Scientist: A site made mostly of loops is awkward to grip, because exposed backbone, charges and nonpolar side chains all need suitable partners. Here it belongs to the putative defense protein Hdd11-like from Samia ricini, and the design is an 80-residue helical minibinder.

The target sequence is: YPTGAPPSACFDMIPGHAADVQTVPAPYTITTAVSSVKAGHSIDVVISGKTPEDKMAGILLEARQGDKIVGTWTVSPDDTFSQPLNCGEPNNAVTHKMHAKELDRQTVSYPWTAPKDLEGDVVFKVTIVKSYAVFWVGIESAPVKVLSH

The starting binder is: MDFDRILAGMSRAEKKRKIKKIIAFLMNRVREKERSGALSPEQAQEALHYLQDLYQVLQEQGPSKAIAEFLSEVYDFLFN

Folding the sequences together gives this model.
Amino acid sequence: YPTGAPPSACFDMIPGHAADVQTVPAPYTITTAVSSVKAGHSIDVVISGKTPEDKMAGILLEARQGDKIVGTWTVSPDDTFSQPLNCGEPNNAVTHKMHAKELDRQTVSYPWTAPKDLEGDVVFKVTIVKSYAVFWVGIESAPVKVLSH
Amino acid sequence: MDFDRILAGMSRAEKKRKIKKIIAFLMNRVREKERSGALSPEQAQEALHYLQDLYQVLQEQGPSKAIAEFLSEVYDFLFN
């Protein structure tokens, strides 16, 4: 939706758009600078379009261990593009705010905090909307290992 | 279609009235495409919810360039 992902999208990550999902490779990447993080500590997760024309109008960003949505995201209240979303737990997802198209972003970065009681691999997943009819669902990062504290 | 340009120069009240009419027009187009089979019932419901979200934003926050731009995108989808 223009005002952000609805809670009903938390699990399937599908935007409520009438068009079909794109099946060609996404022109976006989701990456981290490191491949591990200690439980209770944070890492930056970067989402970037491959060219200046690959801007994002909307996002839904989650960290998952298997099918479980884990950890918490930090999004500034002053962020004009993004806001936290509660997908069953507080602030465990990031979504967009409604904004004018000139404010679409090529690159965004968000701190993600690993749960203090988690151990094992986490994969970051993002759904990206370029326009109403053009979107990609569930683009994945390489796994990040959460180390027990 | 560039609704932001079409609305340029209108007062805030005129923009709000015109945007309401644009939303109603697009909702009717969604229902037409559902009846013709060009949209499934599920796709039509998704498009109507999208337009309803824009209507709610209009009521709470008033007209904006962002609303006009989103409506232009929905128009292009429904007529292309």
């Amino acid at each position: 939706y223009p005002t952000g992902a609805p809670p009903s999208a938390c699990f399937d990550m599908i935007p409520g758009h009438a068009a079909d999902v794109q099946t060609v490779p996404a022109p976006y990447t989701i990456t981290t600078a490191v491949s591990s993080v200690k439980a209770g500590h944070s890492i930056d997760v970067v989402i970037s379009g491959k060219t200046p024309e690959d801007k994002m109008a909307g996002i839904l960003l989650e960290a998952r261990q298997g099918d479980k949505i884990v950890g918490t995201w930090t999004v500034s209240p002053d962020d004009t593009f993004s806001q936290p979303l509660n997908c069953g737990e507080p602030n465990n997802a990031v979504t967009h705010k409604m904004h004018a198209k000139e404010l679409d972003r090529q690159t965004v970065s968000y701190p993600w905090t690993a749960p203090k009681d988690l151990e094992g691999d986490v994969v970051f997943k993002v759904t990206i909307v370029k326009s109403y009819a053009v979107f990609w669902v569930g683009i994945e990062s390489a796994p990040v290992k959460v180390l027990s504290h | 279609m560039d609704f932001d340009r079409i609305l340029a120069g209108m007062s805030r009240a005129e923009k709000k009235r015109k945007i309401k009419k644009i939303i109603a027009f697009l909702m009717n187009r969604v229902r037409e495409k559902e009846r013709s089979g060009a949209l499934s019932p599920e796709q039509a419901q998704e498009a109507l919810h999208y337009l309803q979200d824009l209507y709610q934003v209009l009521q709470e926050q008033g007209p904006s360039k962002a609303i006009a731009e989103f409506l232009s995108e929905v128009y292009d989808f429904l007529f292309n």

Colleague: Every structure and effect here comes from computed predictions of the interface, not from measurement. Each step alters the running best, initially this starting binder, which has no reliable placement on the target.

Scientist: What does L39W/Y50K do, in a binder loop and helix 3?

Colleague: It is predicted to be deleterious and is dropped. The loop gains a bulky ring while the helix trades one for a positive charge. Neither design docks convincingly, so contacts cannot explain the loss.

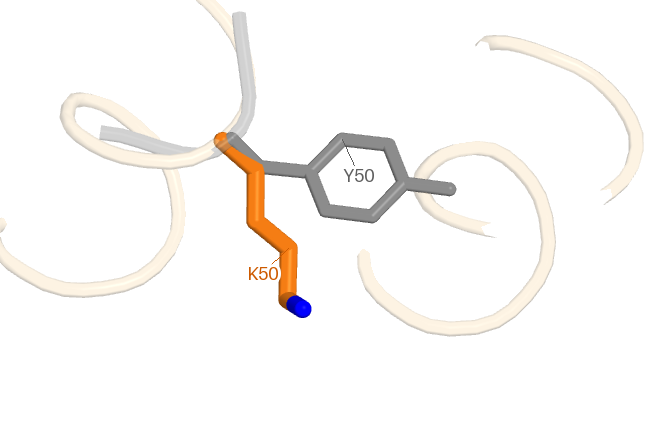
Y50K, with the old binder overlaid on the new pose, the old side chain gray and the new orange; target residues, otherwise blue, are too distant to be drawn. Dashes in these pictures mark polar contacts in a single prediction; the text counts only contacts that most of the models share.

Scientist: And A47G/E73L, in helices 3 and 4?

Colleague: That pair is also predicted to be deleterious. Glycine can loosen a helix and leucine removes a charge, but with placement still uncertain, I cannot single out either.

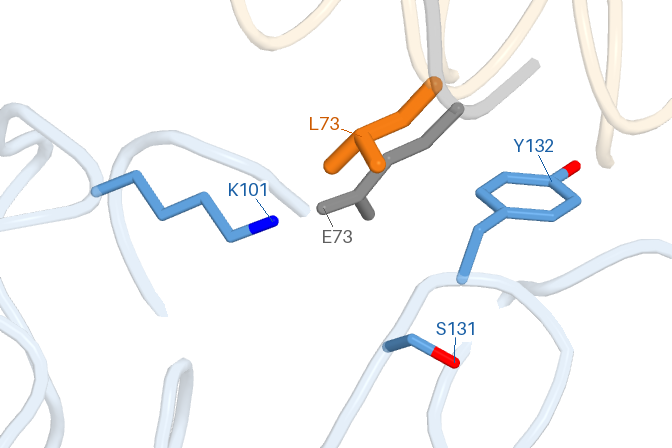
E73L, with target Lys101, Ser131 and Tyr132.

Scientist: What about Q43I, in helix 3?

Colleague: The prediction is deleterious. A polar amide becomes a branched hydrocarbon, so perhaps this position prefers hydrogen-bonding groups, though there are no dependable contacts to support that.

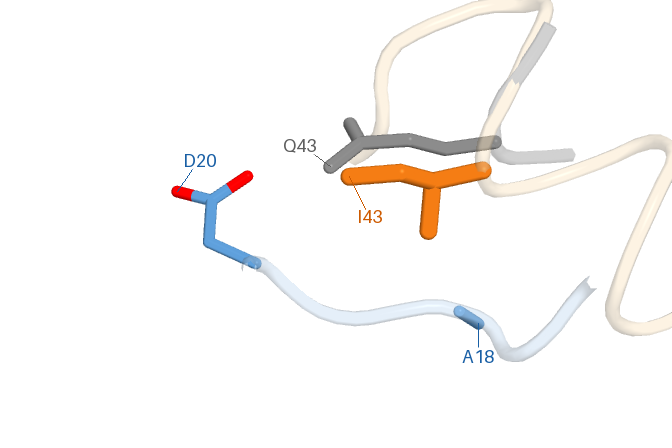
Q43I, with target Ala18 and Asp20.

Scientist: And Q43Y at the same position?

Colleague: It is predicted to be slightly deleterious, so glutamine stays. Tyrosine offers a hydroxyl on a large ring, but the docking remains too vague to show why it costs less than isoleucine.

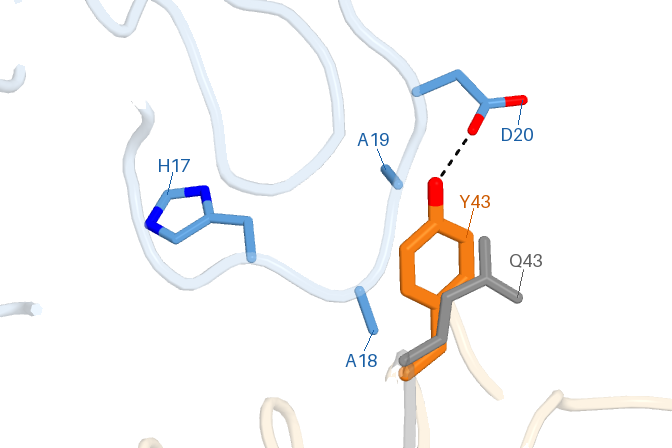
Q43Y, with target His17, Ala18, Ala19 and Asp20.

Scientist: How does F70Q fare, in helix 4?

Colleague: It comes out neutral in the prediction and is not kept. Exchanging the aromatic ring for an amide leaves the binder's position unresolved.

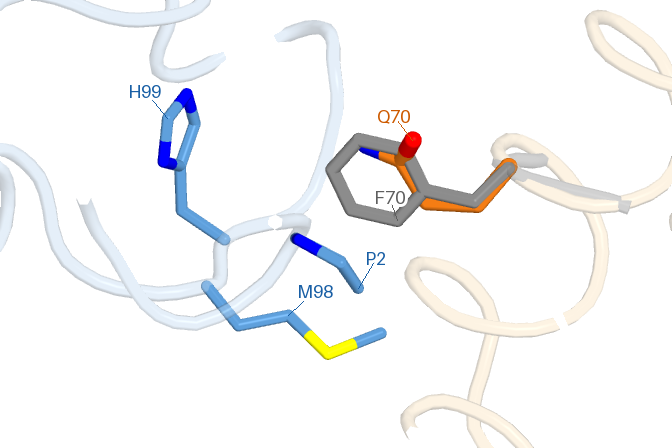
F70Q, with target Pro2, Met98 and His99.

Scientist: What of D53T/F77Y, in helices 3 and 4?

Colleague: This too is predicted to be neutral. Removing a negative charge and adding a ring hydroxyl yields no settled arrangement, and the starting binder remains the running best.

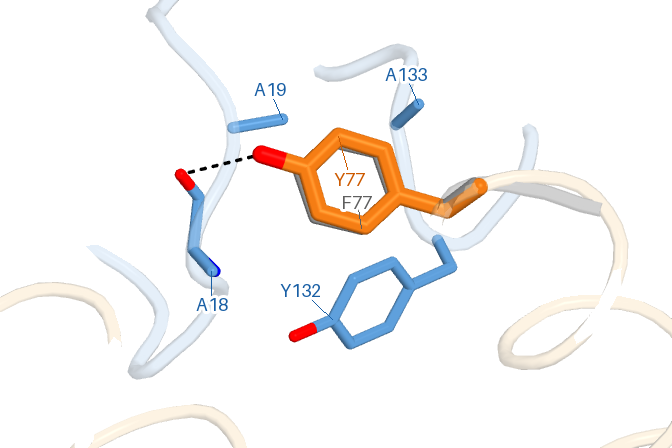
F77Y, with target Ala18, Ala19, Tyr132 and Ala133.

Scientist: What happens with E46K, in helix 3?

Colleague: It is predicted to be beneficial and becomes the running best. Where the glutamate version had no clear placement, the binder now settles with Lys46 against target Gly16 and His17. Lysine's long hydrocarbon stem may suit that loop, or losing the negative charge may help. No salt bridge appears for it.

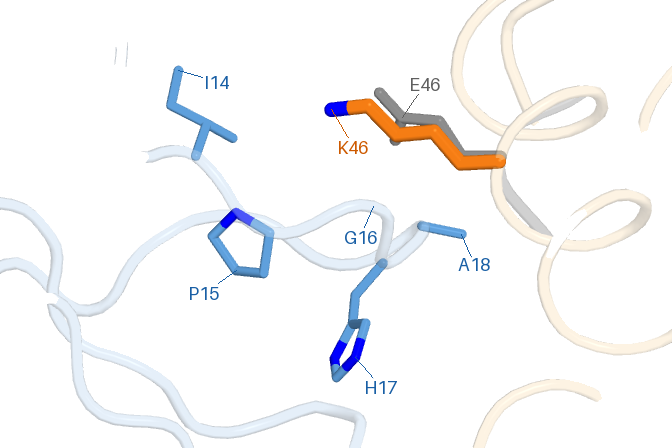
E46K, with the target stretch from Ile14 to Ala18.

Scientist: And L7M/A47G/H49R, the first in helix 1 and the others in helix 3?

Colleague: Together they are predicted to be slightly beneficial, and all carry forward. Binder position 7 has no consistent target contact either way, 47 still grazes target Ala18 and Tyr132, and Arg49 rests on target Tyr1 as histidine did. Elsewhere, binder Gln43 gains a hydrogen bond to target Asp20, while binder Asp53 loses its contact with target Pro2 and its hydrogen bond to Thr3. That mixed exchange credits no single change.

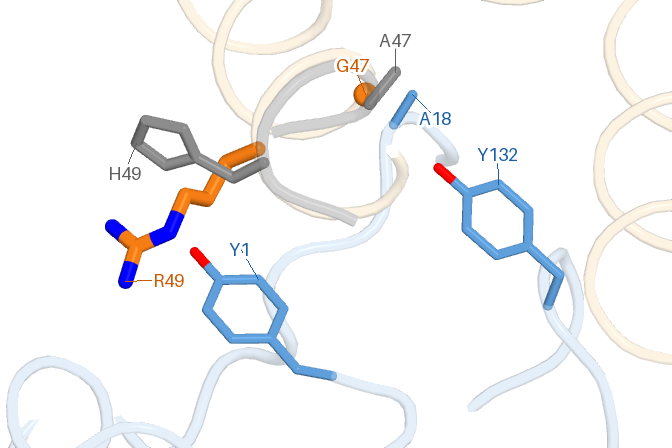
H49R and A47G, with target Tyr1, Ala18 and Tyr132.

Scientist: What does E69D/F70E do in helix 4?

Colleague: The pair is predicted to be beneficial and is kept. Binder Asp69 retains the packing and backbone hydrogen bond with target Lys101, though it sits near the like charge of target Glu102. Binder Glu70 lies against target Pro2 and Met98, as phenylalanine did. Those contacts hardly explain the gain. It may come from a shift elsewhere: binder Lys65 now meets target Ala100 and Glu102, and binder Asp53 moves from target Tyr1 to Pro2.

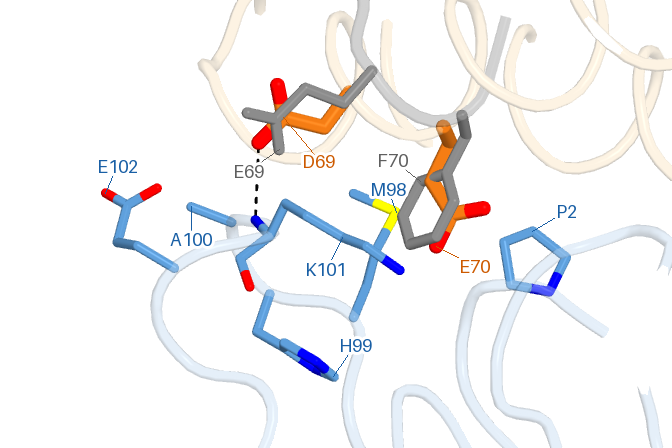
E69D/F70E, with target Pro2 and Met98 through Glu102.

Scientist: What about F77I, further along that helix?

Colleague: It is predicted to be strongly deleterious, so phenylalanine stays. Binder Phe77 spans target Ala18, Ala19, Tyr132 and Ala133, and with isoleucine the binder loses its defined placement. A broad, flat ring probably bridges those two loops in a way the smaller branched side chain cannot.

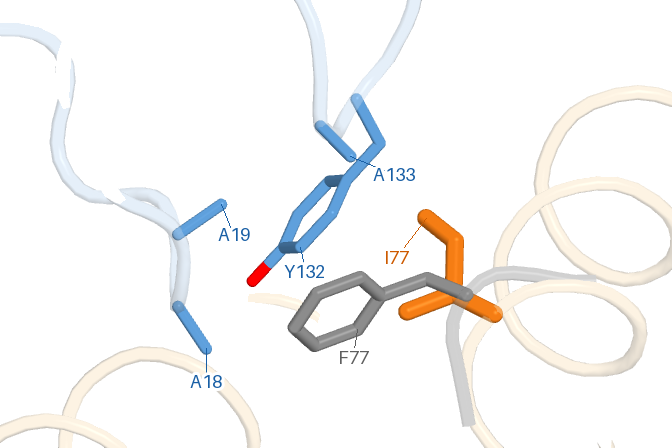
F77I, with target Ala18, Ala19, Tyr132 and Ala133.

Scientist: And R49V/K65V/I67W, across helices 3 and 4?

Colleague: The predicted effect is strongly deleterious, and the set is discarded. In the running best, Arg49 packs and hydrogen-bonds with target Tyr1, Lys65 forms a salt bridge with target Glu102, and Ile67 touches target Met98. Afterward, no reliable docking remains. Valines cannot supply those polar links, and tryptophan may crowd the methionine, but the effects are not separated.

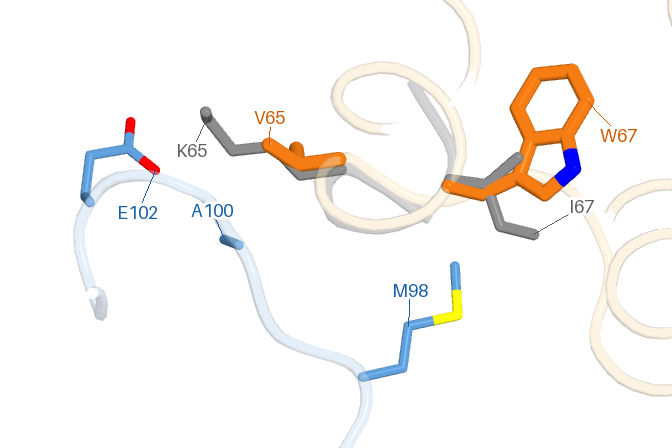
K65V and I67W, with target Met98, Ala100 and Glu102.

Scientist: How does E70I turn out?

Colleague: That change is predicted to be beneficial and joins the running best. Glutamate touched target Pro2 and Met98, whereas isoleucine touches only Met98. The likely advantage is chemical: a hydrocarbon suits methionine and avoids the cost of shielding a charge from water. Still, glutamate arrived in a beneficial pair that removed phenylalanine, so nonpolar character may not be all that matters here.

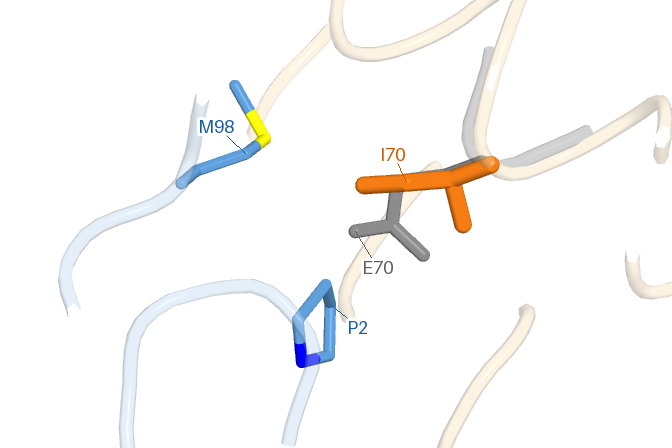
E70I, with target Pro2 and Met98.

Scientist: What follows from Y50I/I70G/F77Y, in helices 3 and 4?

Colleague: It is predicted to be strongly deleterious and is dropped. Binder Tyr50 had contacted target Tyr1, Pro2, His17 and Tyr132, while binder Ile70 covered target Met98 and binder Phe77 bridged its two loops. The variant has no trustworthy placement. Losing the ring at 50, removing the side chain at 70 or adding a hydroxyl at 77 could each contribute.

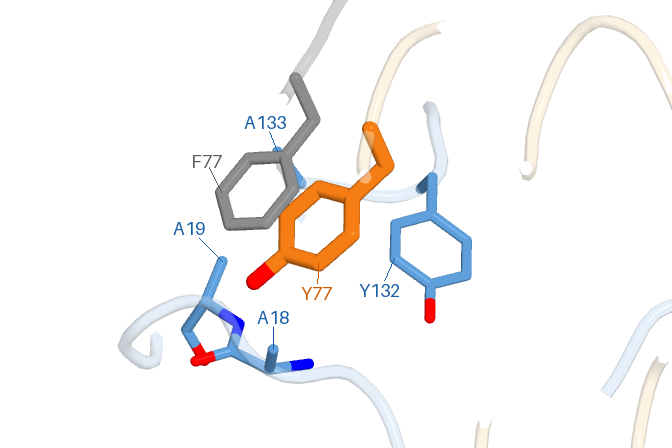
F77Y, with target Ala18, Ala19, Tyr132 and Ala133.

Scientist: And A66Y, near the start of helix 4?

Colleague: The prediction is strongly deleterious, so alanine stays. Tyrosine keeps alanine's contacts with target Met98 and His99 and adds packing and a backbone hydrogen bond at target Pro2. Binder Gln61 also reaches Met98. However, binder Arg49 loses its hydrogen bond to target Tyr1, and binder Lys65 stops packing against target Ala100 and Glu102. The large ring may act as a wedge, gaining local contacts while disturbing the wider fit.

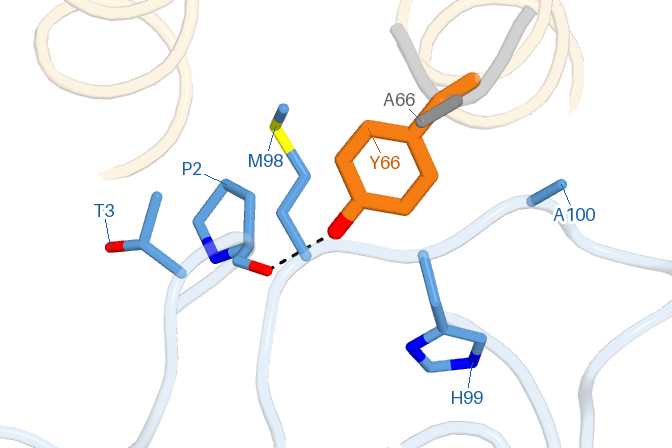
A66Y, with target Pro2, Thr3, Met98, His99 and Ala100.

Scientist: What does Q43R/S64Q do, in helix 3 and the following loop?

Colleague: It is predicted to be slightly beneficial, and both changes are kept. Binder Gln43 had hydrogen-bonded to target Asp20 and the backbone of Ala18. Arginine lies against both and forms a salt bridge with Asp20 instead. Binder Gln64 rests on target Met98, which serine only brushed. Either the charge pairing or the longer reach could supply the small gain.

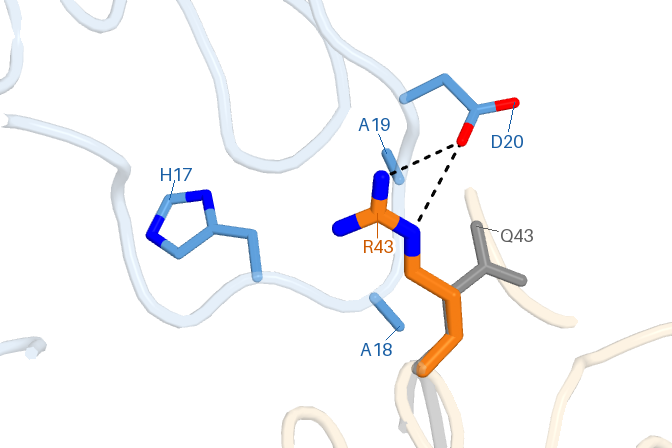
Q43R, with target His17, Ala18, Ala19 and Asp20.

Scientist: What about Q64S/A66Y, where that loop meets helix 4?

Colleague: This step is predicted to be strongly deleterious and is not kept. Binder Ser64 lets go of target Met98, while Tyr66 again adds its contacts with target Pro2. Helix 3 rearranges its contacts: Arg43 gains target Ala19 and Asp53 moves from target Pro2 to Tyr1, but Arg49 loses its packing against target Tyr1 and Val57 leaves target Met98. Since Tyr66 was strongly deleterious alone, its bulk is the likelier cause.

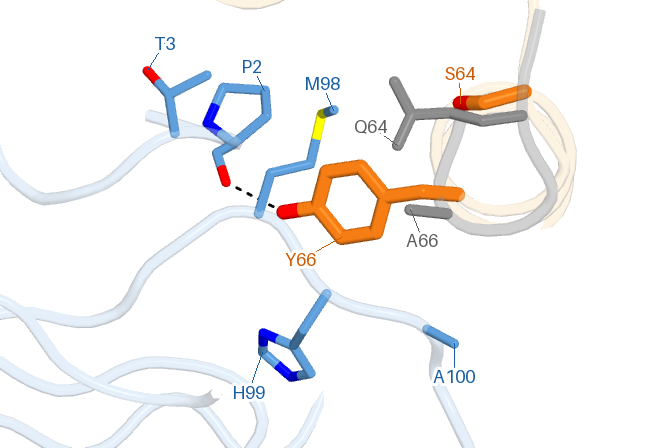
Q64S/A66Y, with target Pro2, Thr3, Met98, His99 and Ala100.

Scientist: And K20E/R43N/Y50F, in helices 2 and 3?

Colleague: The combination is predicted to be neutral, leaving the running best unchanged. Binder position 20 makes no lasting target contact in either form. Binder Asn43 replaces the salt bridge with hydrogen bonds to target Asp20 and the Ala18 backbone, and Phe50 keeps tyrosine's packing partners. Binder Leu39 and Asp53 lose target Ala18 and Pro2, respectively. Both the charge at 43 and the hydroxyl at 50 seem dispensable, though opposing effects could cancel.

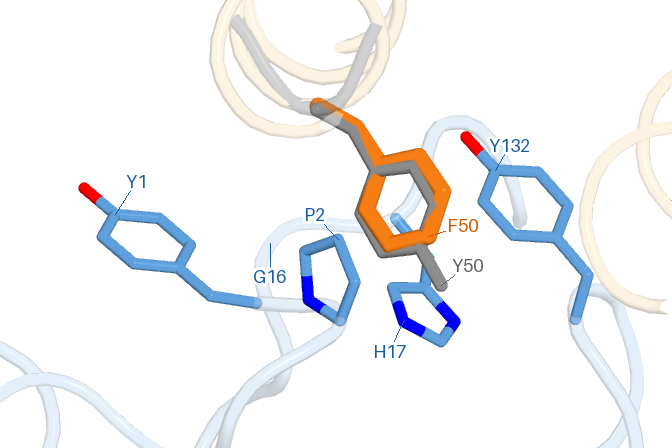
Y50F, with target Tyr1, Pro2, Gly16, His17 and Tyr132.

Scientist: Which design is best overall?

Colleague: It carries L7M/Q43R/E46K/A47G/H49R/S64Q/E69D/F70I. Together these are predicted to be strongly beneficial relative to the start, although the modelled interface is only moderately certain.

Its sequence is: MDFDRIMAGMSRAEKKRKIKKIIAFLMNRVREKERSGALSPERAQKGLRYLQDLYQVLQEQGPQKAIADILSEVYDFLFN

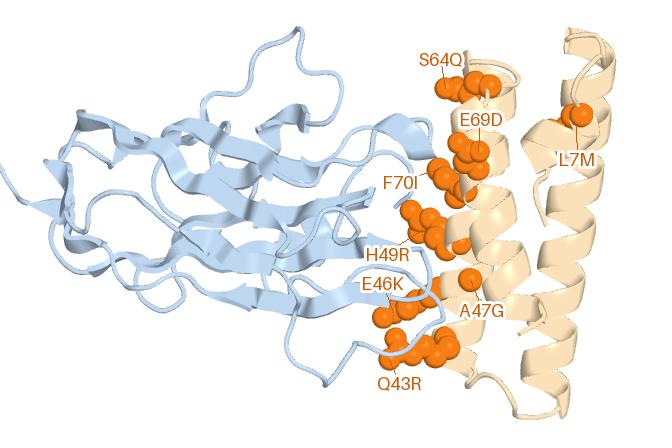
The whole final complex, with the target pale blue, the binder pale orange and side chains that differ from the start as orange spheres.

Scientist: So what does this target want from a binder?

Colleague: The predictions favor helices 3 and 4 laid across its loops, with aromatic rings bridging them. Binder Phe77 joins target Ala18 and Ala19 to Tyr132 and Ala133, while tyrosine, or apparently phenylalanine, at binder position 50 links the target's first two residues to His17 and Tyr132. Around target Met98, they favor compact nonpolar side chains: binder Val57, Ala66, Ile67 and Ile70.

They also favor lysine over glutamate at binder position 46, against target Gly16 and His17, and arginine or an amide at 43, facing target Asp20. In the final model, binder Arg49 hydrogen-bonds to target Tyr1 and binder Asp69 to the backbone of target Lys101. Binder Lys65 and Glu73 pair with the opposite charges of target Glu102 and Lys101, though neither is changed in isolation.

The clearest things to avoid are isoleucine in place of the ring at 77 and tyrosine's bulk at 66. Glutamate at 70 is also less favored than isoleucine. Extra local contacts are not expected to help when they displace the rest of the interface.